Student: Which surface of the target, a nucleotidyltransferase from Phnomibacter, does this 91-residue minibinder cover?

The target sequence is: MHPIIDNNKKAIIELCKQHGIASLCVFGSVLRNDFGPESDVDFLVSYVPDQSQLEKFDAFLSLKNNLEHLLKRDVDLLDAESIDNKYLRFFINQEKQLLYGEA

The starting binder is: SNLNALISSSVKEIILEAVENAIEQVVEEEIEEGQEEEHIVLDDKRLEKKFRKTYKDVLKEVADEVESSEAFKQVFRDISEFLVKQWRLKQ

A model of the two together, with the target as the first chain:
Amino acid sequence: MHPIIDNNKKAIIELCKQHGIASLCVFGSVLRNDFGPESDVDFLVSYVPDQSQLEKFDAFLSLKNNLEHLLKRDVDLLDAESIDNKYLRFFINQEKQLLYGEA
Amino acid sequence: SNLNALISSSVKEIILEAVENAIEQVVEEEIEEGQEEEHIVLDDKRLEKKFRKTYKDVLKEVADEVESSEAFKQVFRDISEFLVKQWRLKQ
């Protein structure tokens, strides 16, 4: 896995534990050869069950900001439970790699 | 950010509901005009216009709790990004 993930894996996991995260996967260019200095880091996130929209928003904002600080990169967090497009879900599921929790 | 901490949870819940309603209104207007959902644009400027048009009571509550208009604007942008992303993934 790209060094930006491998070198920060412990810190990423700790952030997940602090933010009500059930699982975190990485996907996109960070897993491919086209990842460069300006590339965003894409994460697929699932939240623990029974969270309100406010709880999800607070977790989303805090996790995104902390990951951007940690990785020195823009971060895109996609909520796995919000993906209703079957083709998008299929493409992400084919390339994603688990960092925290259970897939 | 530090600005998010200046806005109370009750005010954030009000903003969340108001932005959700603004998204629904924009989507309904675009669909009535014949647009397909995947081509609908939900930019900050359009959502702010809908939000302002319906939010006079919300604004009174926010003004009572917000110490800075910058904090309110930043929370509005963050909530809008969060909700638009959820809507887009659903399409």
């Amino acid at each position: 896995m790209h060094p930006i993930i491998d070198n920060n894996k412990k810190a990423i996991i700790e952030l997940c534990k602090q933010h009500g995260i059930a699982s975190l996967c990485v996907f996109g260019s960070v897993l491919r050869n086209d990842f460069g200095p300006e590339s965003d880091v894409d994460f697929l996130v699932s939240y623990v069950p029974d969270q309100s929209q406010l709880e999800k928003f607070d977790a989303f904002l805090s996790l995104k900001n902390n990951l951007e600080h940690l990785l020195k990169r823009d971060v895109d967090l996609l909520d796995a439970e919000s993906i209703d497009n079957k083709y998008l879900r299929f493409f992400i599921n084919q390339e994603k790699q688990l960092l925290y929790g259970e897939a | 950010s530090n600005l998010n901490a200046l806005i109370s949870s009750s005010v954030k819940e009000i903003i969340l509901e108001a932005v959700e309603n603004a998204i629904e209104q924009v989507v309904e207007e675009e669909i009535e005009e014949g647009q397909e959902e995947e081509h609908i644009v939900l930019d900050d400027k359009r959502l702010e216009k809908k939000f302002r048009k319906t939010y006079k009571d919300v604004l009174k509550e926010v003004a009572d709790e917000v110490e800075s208009s910058e904090a309110f604007k930043q929370v509005f942008r963050d909530i809008s990004e969060f909700l638009v992303k959820q809507w887009r993934l659903k399409q």

Tutor: It covers a helix bearing leucines and phenylalanines, along with a nearby strand that leads into a short helix and loop. The binder meets this surface mainly with its first and third helices. Every structure and outcome here comes from prediction, with nothing measured.

Student: Would the E13G swap hurt the binder's grip on the target?

Tutor: Yes, it is predicted to weaken binding greatly. E13, in the binder's first helix, rests against target L54. Glycine hardly reaches that leucine, and binder K12 also loses touch with it, though binder L16 gains contact with target Q53. Glycine probably both uncovers the leucine and loosens the helix.

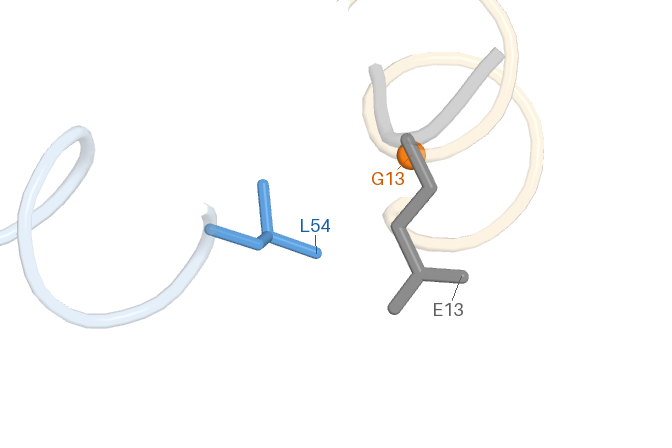
E13G beside target L54, with the old side chain gray, the new one orange and target residues blue. Dashes in these pictures mark polar contacts in a single prediction; only those that persist from model to model count as bonds in the text.

Student: What's the effect of I79M+L89S on binding?

Tutor: Negative, and strongly so in the prediction. Both swaps sit in the binder's third helix. M79 still meets target F57, as isoleucine does. S89 keeps the leucine's contacts with target S82 and I83 and its backbone hydrogen bond to target D84, but loses target L78. Losing that nonpolar contact may matter, though this design cannot separate the swaps.

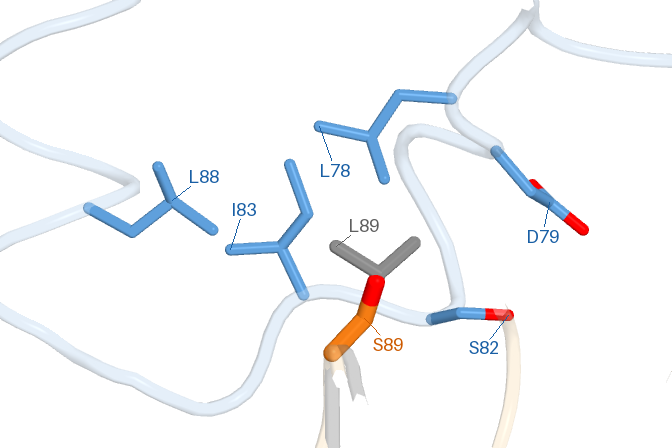
L89S among target L78, D79, S82, I83 and L88.

Student: Might the D64P design be expected to bind more poorly?

Tutor: No, it is predicted to bind better, and it becomes the working design. Position 64 lies in the binder's second helix, where neither aspartate nor proline makes lasting contact with the target. Proline usually disturbs a helix, and the contacts don't explain this gain.

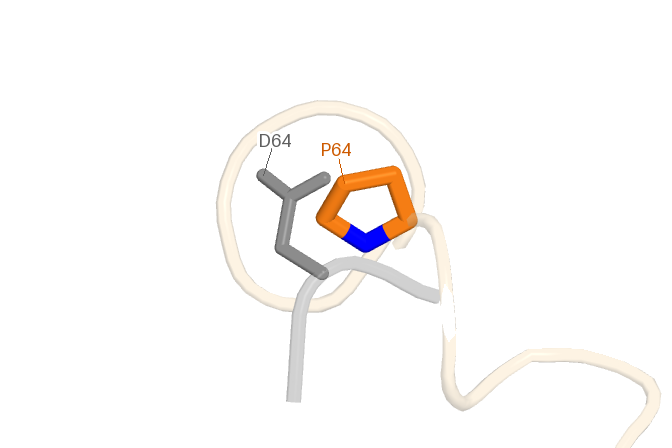
D64P, with no target residue near enough to be drawn.

Student: And F82I: good idea or bad idea for binding?

Tutor: Bad idea; predicted binding drops sharply. F82, in the binder's third helix, lies against target K56, F57 and F60. With isoleucine, the binder cannot be placed reliably, so its new contacts are unknown. A shorter, branched side chain presumably makes a poor substitute for the broad ring.

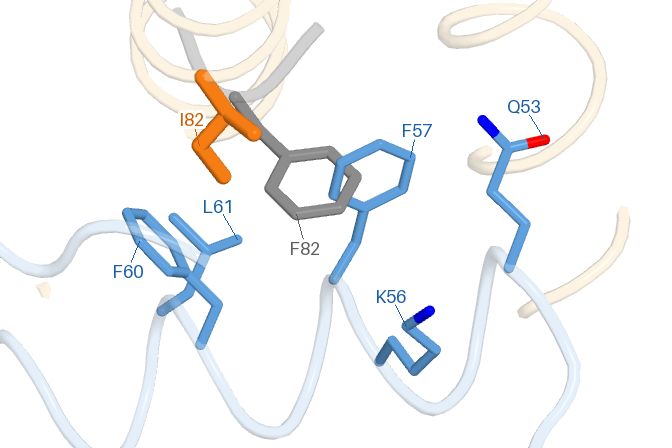
F82I with target Q53, K56, F57, F60 and L61.

Student: Would N4K hurt the binder's grip?

Tutor: Yes, weaker binding is expected. N4, in a loop near the binder's start, touches target L61. Lysine gives that up for a hydrogen bond to the backbone of target D58. An exposed bond from a flexible side chain may not repay the lost packing.

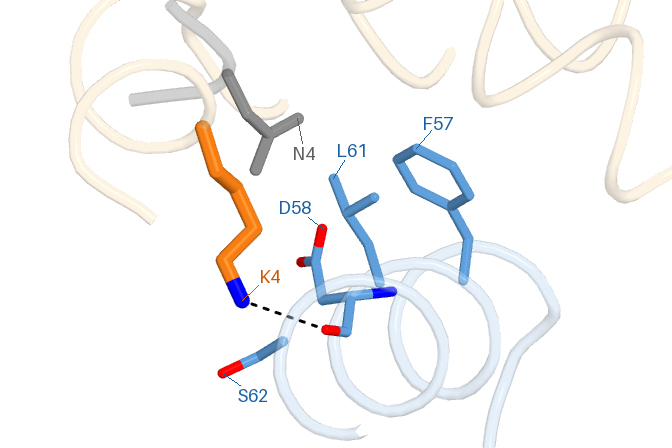
N4K near target F57, D58, L61 and S62.

Student: What does L89I+K90R do to binding?

Tutor: Negative, by prediction. Binder I89 still touches target S82 and I83, but loses target L78 and the backbone hydrogen bond with target D84. Binder R90 lies against target S82 and D84 as lysine does, without the backbone bond to S82. The end of the third helix seems less well seated, but either swap could be responsible.

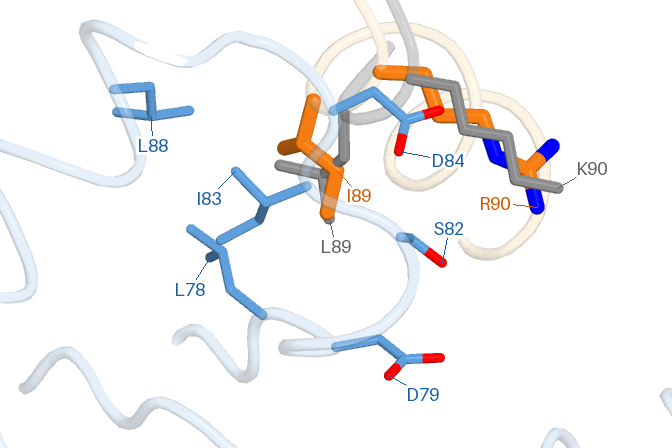
L89I+K90R with target L78, S82, I83 and D84.

Student: Might L16W be expected to bind more poorly?

Tutor: No, predicted binding is similar, so the working design keeps its leucine. In the first helix, binder L16 touches target L54, while tryptophan also reaches target Q53 and F57. Meanwhile binder F82 loses target K56, and binder Q86 moves its hydrogen bond from target Q53 to S82. The gains and losses may cancel.

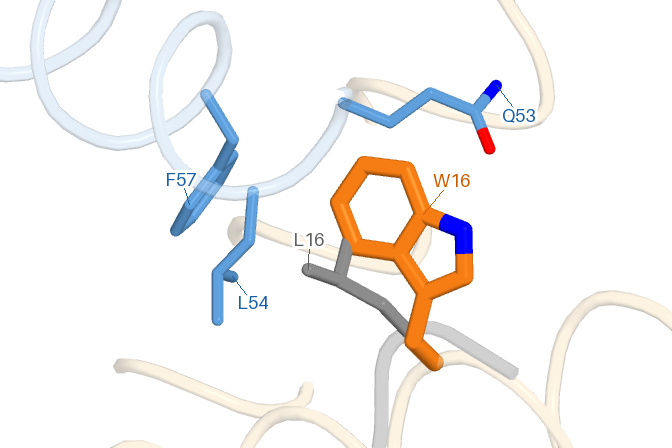
L16W beside target Q53, L54 and F57.

Student: How about L16A, good idea or bad?

Tutor: Bad idea; modelled binding drops. Alanine loses the leucine's contact with target L54 and finds no lasting replacement. Binder Q86 trades its hydrogen bond to target Q53 for bonds to target D79 and S82. Taken with tryptophan, this suggests that binder position 16 needs enough bulk to reach the target helix.

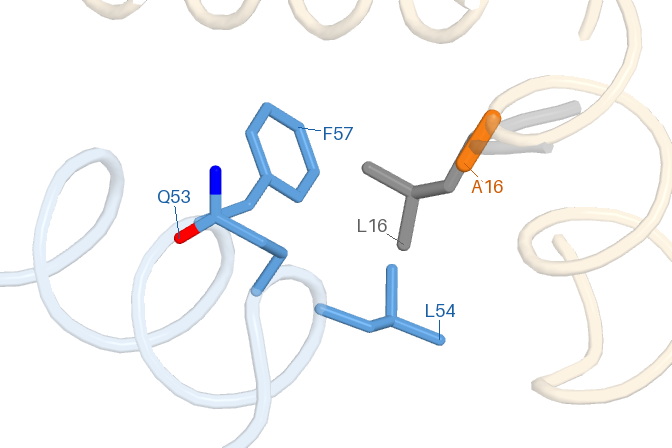
L16A beside target Q53, L54 and F57.

Student: Would F82L hurt the grip on the target?

Tutor: Yes, the predicted loss is large. Leucine still meets target F57 and F60 but loses K56. Binder Q86 also loses its hydrogen bond to target Q53, which binder L16 now touches. Being hydrophobic is apparently insufficient here; a flat ring probably fits the target's phenylalanines better.

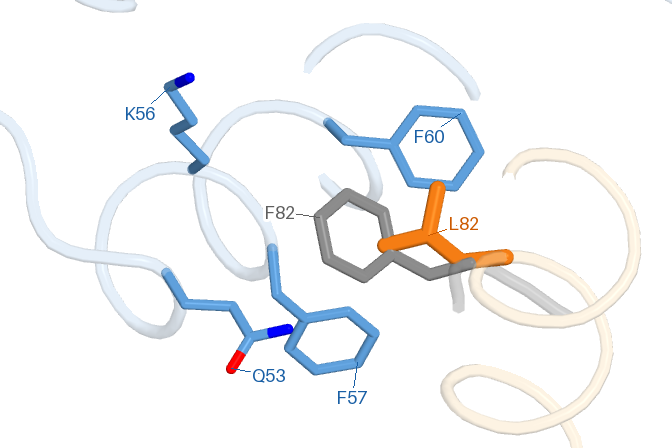
F82L with target Q53, K56, F57 and F60.

Student: What's the effect of L89Y+K90R?

Tutor: Negative, as computed. Binder Y89 keeps the leucine's contacts, including the backbone bond, and adds target L88. Binder R90 keeps its packing and backbone bond with target S82 but no longer rests on target D84. The larger ring might displace its neighbour, although the pair alone cannot establish that.

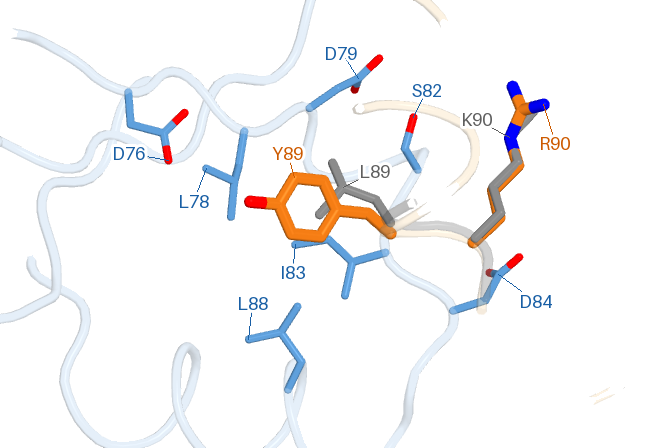
L89Y+K90R with target L78, S82, I83, D84 and L88.

Student: Might K90R alone be expected to bind more poorly?

Tutor: No, better binding is expected, and it joins D64P in the working design. Like lysine, arginine lies against target S82 and D84 and makes a backbone hydrogen bond with S82. Its broad charged group may suit the nearby aspartate, but the unchanged contacts don't settle the reason. This result suggests that L89I and L89Y are the costly swaps in the earlier pairs with K90R.

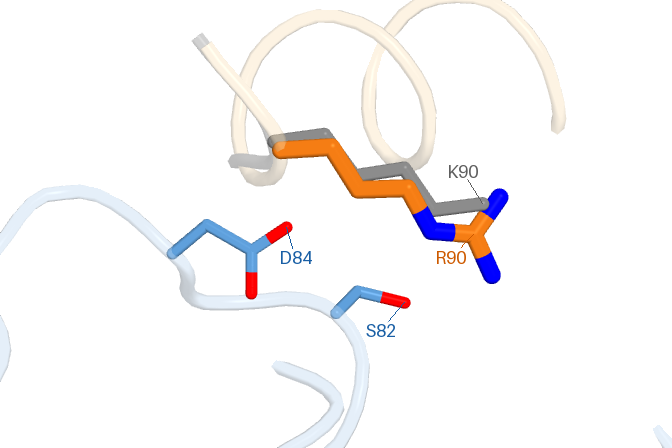
K90R beside target S82 and D84.

Student: K85R+L89M: good idea or bad idea?

Tutor: Bad idea; predicted binding falls steeply. K85, in the binder's third helix, forms a salt bridge with target D76, hydrogen-bonds to the backbone of target L77 and touches target L78. Arginine retains only the salt bridge. Binder M89 keeps target L78 and S82 but loses I83 and the backbone bond with D84. Binder E20 also loses its hydrogen bond to target Q53. Both swapped positions shed contacts, so neither takes the blame alone.

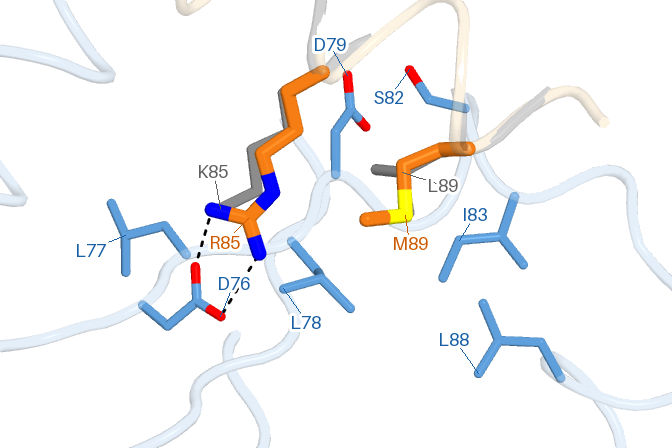
K85R+L89M with target D76, L77, L78, S82 and I83.

Student: Would E81F+K85Q hurt the binder's grip?

Tutor: No, it is predicted to improve it, and both swaps enter the working design. Binder E81 has no lasting target contact, whereas F81 reaches from the third helix to target F60. Binder Q85 keeps the hydrogen bond to the target L77 backbone, giving up the D76 salt bridge and L78 contact. Elsewhere, binder K12 gains target F57 and binder E20 loses its bond to target Q53. New aromatic packing may outweigh the losses, but neither swap is seen alone.

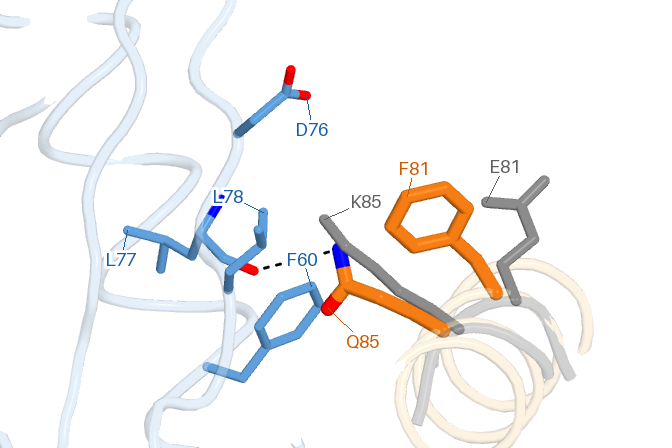
E81F+K85Q with target F60, D76, L77 and L78.

Student: How does K12R+R90Y affect binding?

Tutor: Negatively, with a large predicted loss. In the working design, binder K12 lies against target L54 and F57 and forms a salt bridge with target D58, while binder R90 holds target S82 and D84. The new design has no reliable placement, so I can't say which contacts survive or which swap does the damage.

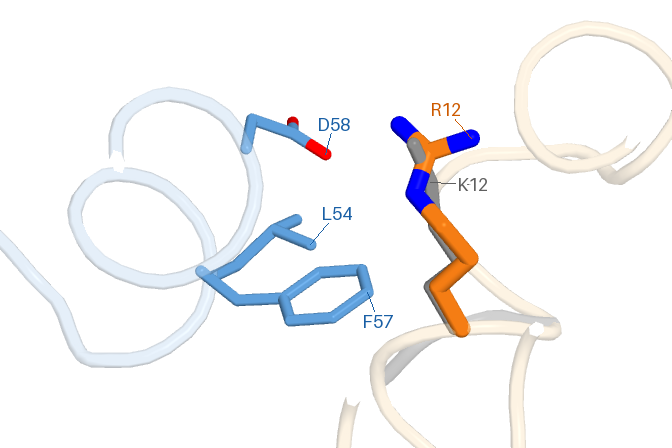
K12R, laid onto the working design's pose, with target L54, F57 and D58.

Student: Might F82V be expected to bind more poorly?

Tutor: Yes, far poorer binding is expected. Valine touches target F57 and F60 but misses K56. Other packing goes too: binder K12 leaves target F57, binder E13 leaves target L54, and binder F81 leaves target F60. Binder L16 and E20 gain contacts with target Q53, apparently too little to compensate. The ring at binder position 82 may help seat both helices.

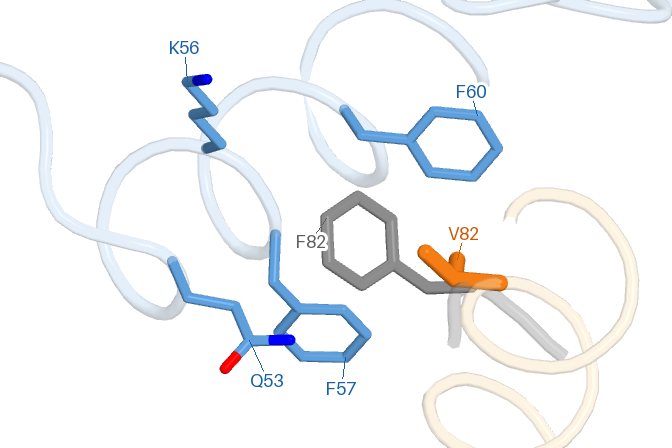
F82V with target Q53, K56, F57 and F60.

Student: Is E20R a good idea or a bad one?

Tutor: Neither, really. Predicted binding holds steady, and the swap is not carried forward. E20, in the binder's first helix, only grazes target Q53 in the working design, and arginine does the same. Such a marginal contact probably explains why reversing the charge matters so little.

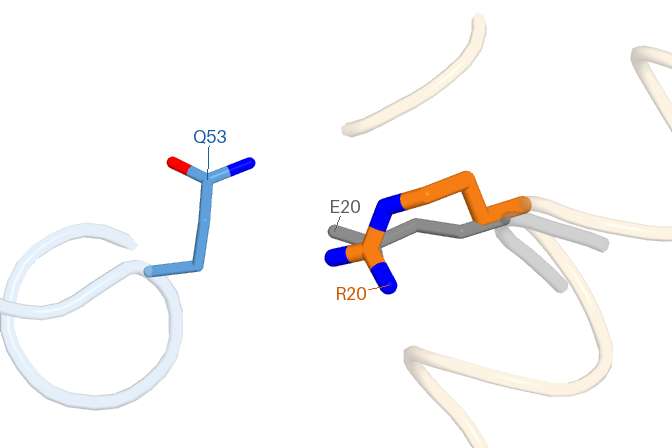
E20R near target Q53.

Student: Would F82W hurt the grip?

Tutor: No, binding is expected to hold steady, and the working design keeps phenylalanine. Tryptophan preserves the contacts with target K56, F57 and F60 and adds Q53. Binder E20 regains its hydrogen bond to target Q53, binder Q86 shifts its own from there to target S82, and binder K12 loses target F57. Set beside isoleucine, leucine and valine, this suggests that the site needs an aromatic ring.

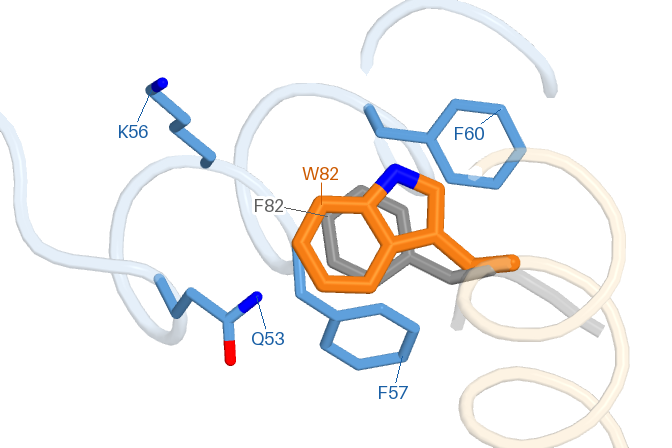
F82W with target Q53, K56, F57 and F60.

Student: What's the effect of I79S?

Tutor: Negative, and the computed drop is large. Serine still touches target F57, as isoleucine does, and binder L16 and V75 now touch that ring too, so the contacts alone don't explain it. A small polar side chain probably covers the ring less well and may weaken the binder's own packing.

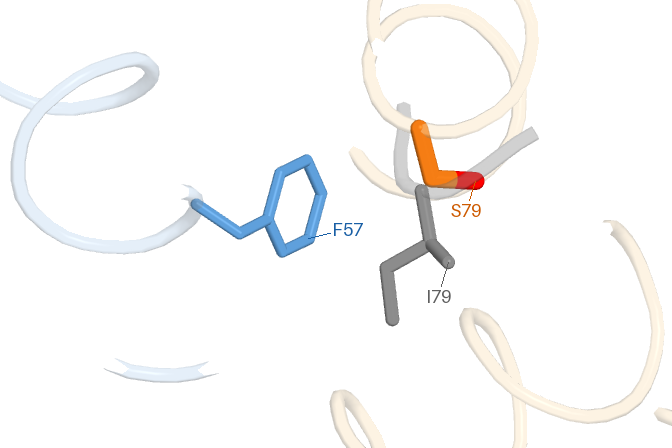
I79S beside target F57.

Student: Might Q85I be expected to bind more poorly?

Tutor: Yes, poorer binding is predicted. Binder Q85 hydrogen-bonds to the backbone of target L77, which an isoleucine side chain cannot do, and I85 only brushes target F60 and L78. Binder K12 also loses target F57, while binder E20 regains its bond to target Q53. The target strand seems to want a polar partner here.

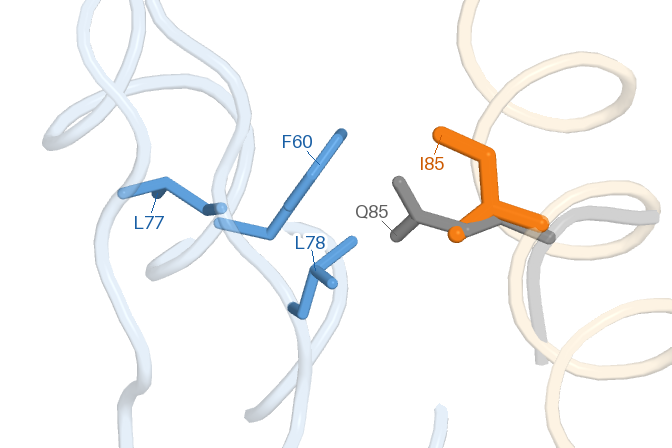
Q85I with target F60, L77 and L78.

Student: Which design comes out best overall?

Tutor: The one carrying D64P+E81F+K85Q+K90R. It is predicted to bind far better than the start, and its interface is modelled with confidence.

Its sequence is: SNLNALISSSVKEIILEAVENAIEQVVEEEIEEGQEEEHIVLDDKRLEKKFRKTYKDVLKEVAPEVESSEAFKQVFRDISFFLVQQWRLRQ

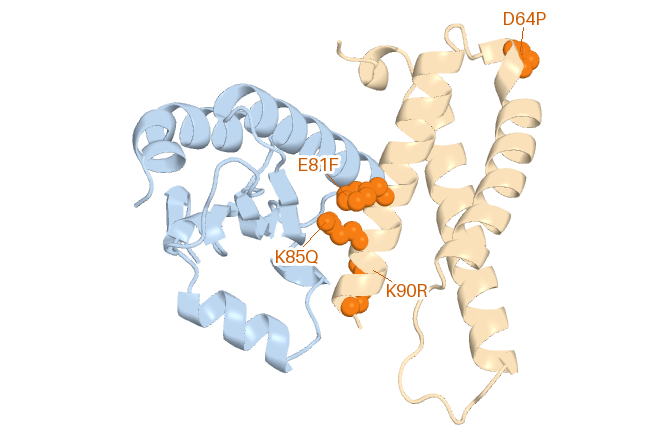
The whole final complex, with the target pale blue, the binder pale orange and the side chains of D64P+E81F+K85Q+K90R as orange spheres.

Student: So what does this target want from a binder?

Tutor: The predictions favor generous nonpolar cover over target L54, F57 and F60. On the binder, that means phenylalanine or tryptophan at 82, isoleucine at 79 and a bulky side chain at 16. Around these, binder E13 rests on target L54, binder K12 pairs with target D58, and binder N4 touches target L61.

Along the target's strand and loop, they favor a hydrogen-bond donor at binder position 85, with glutamine doing well alongside F81, then leucine at 89 and arginine at 90, whose backbones bond to target D84 and S82. They also favor binder P64, for reasons the interface doesn't reveal.

They argue against aliphatic replacements at binder position 82, glycine at 13, alanine at 16, serine at 79, lysine at 4 and isoleucine at 85. Every design replacing binder L89 also fares worse, though always with another swap present.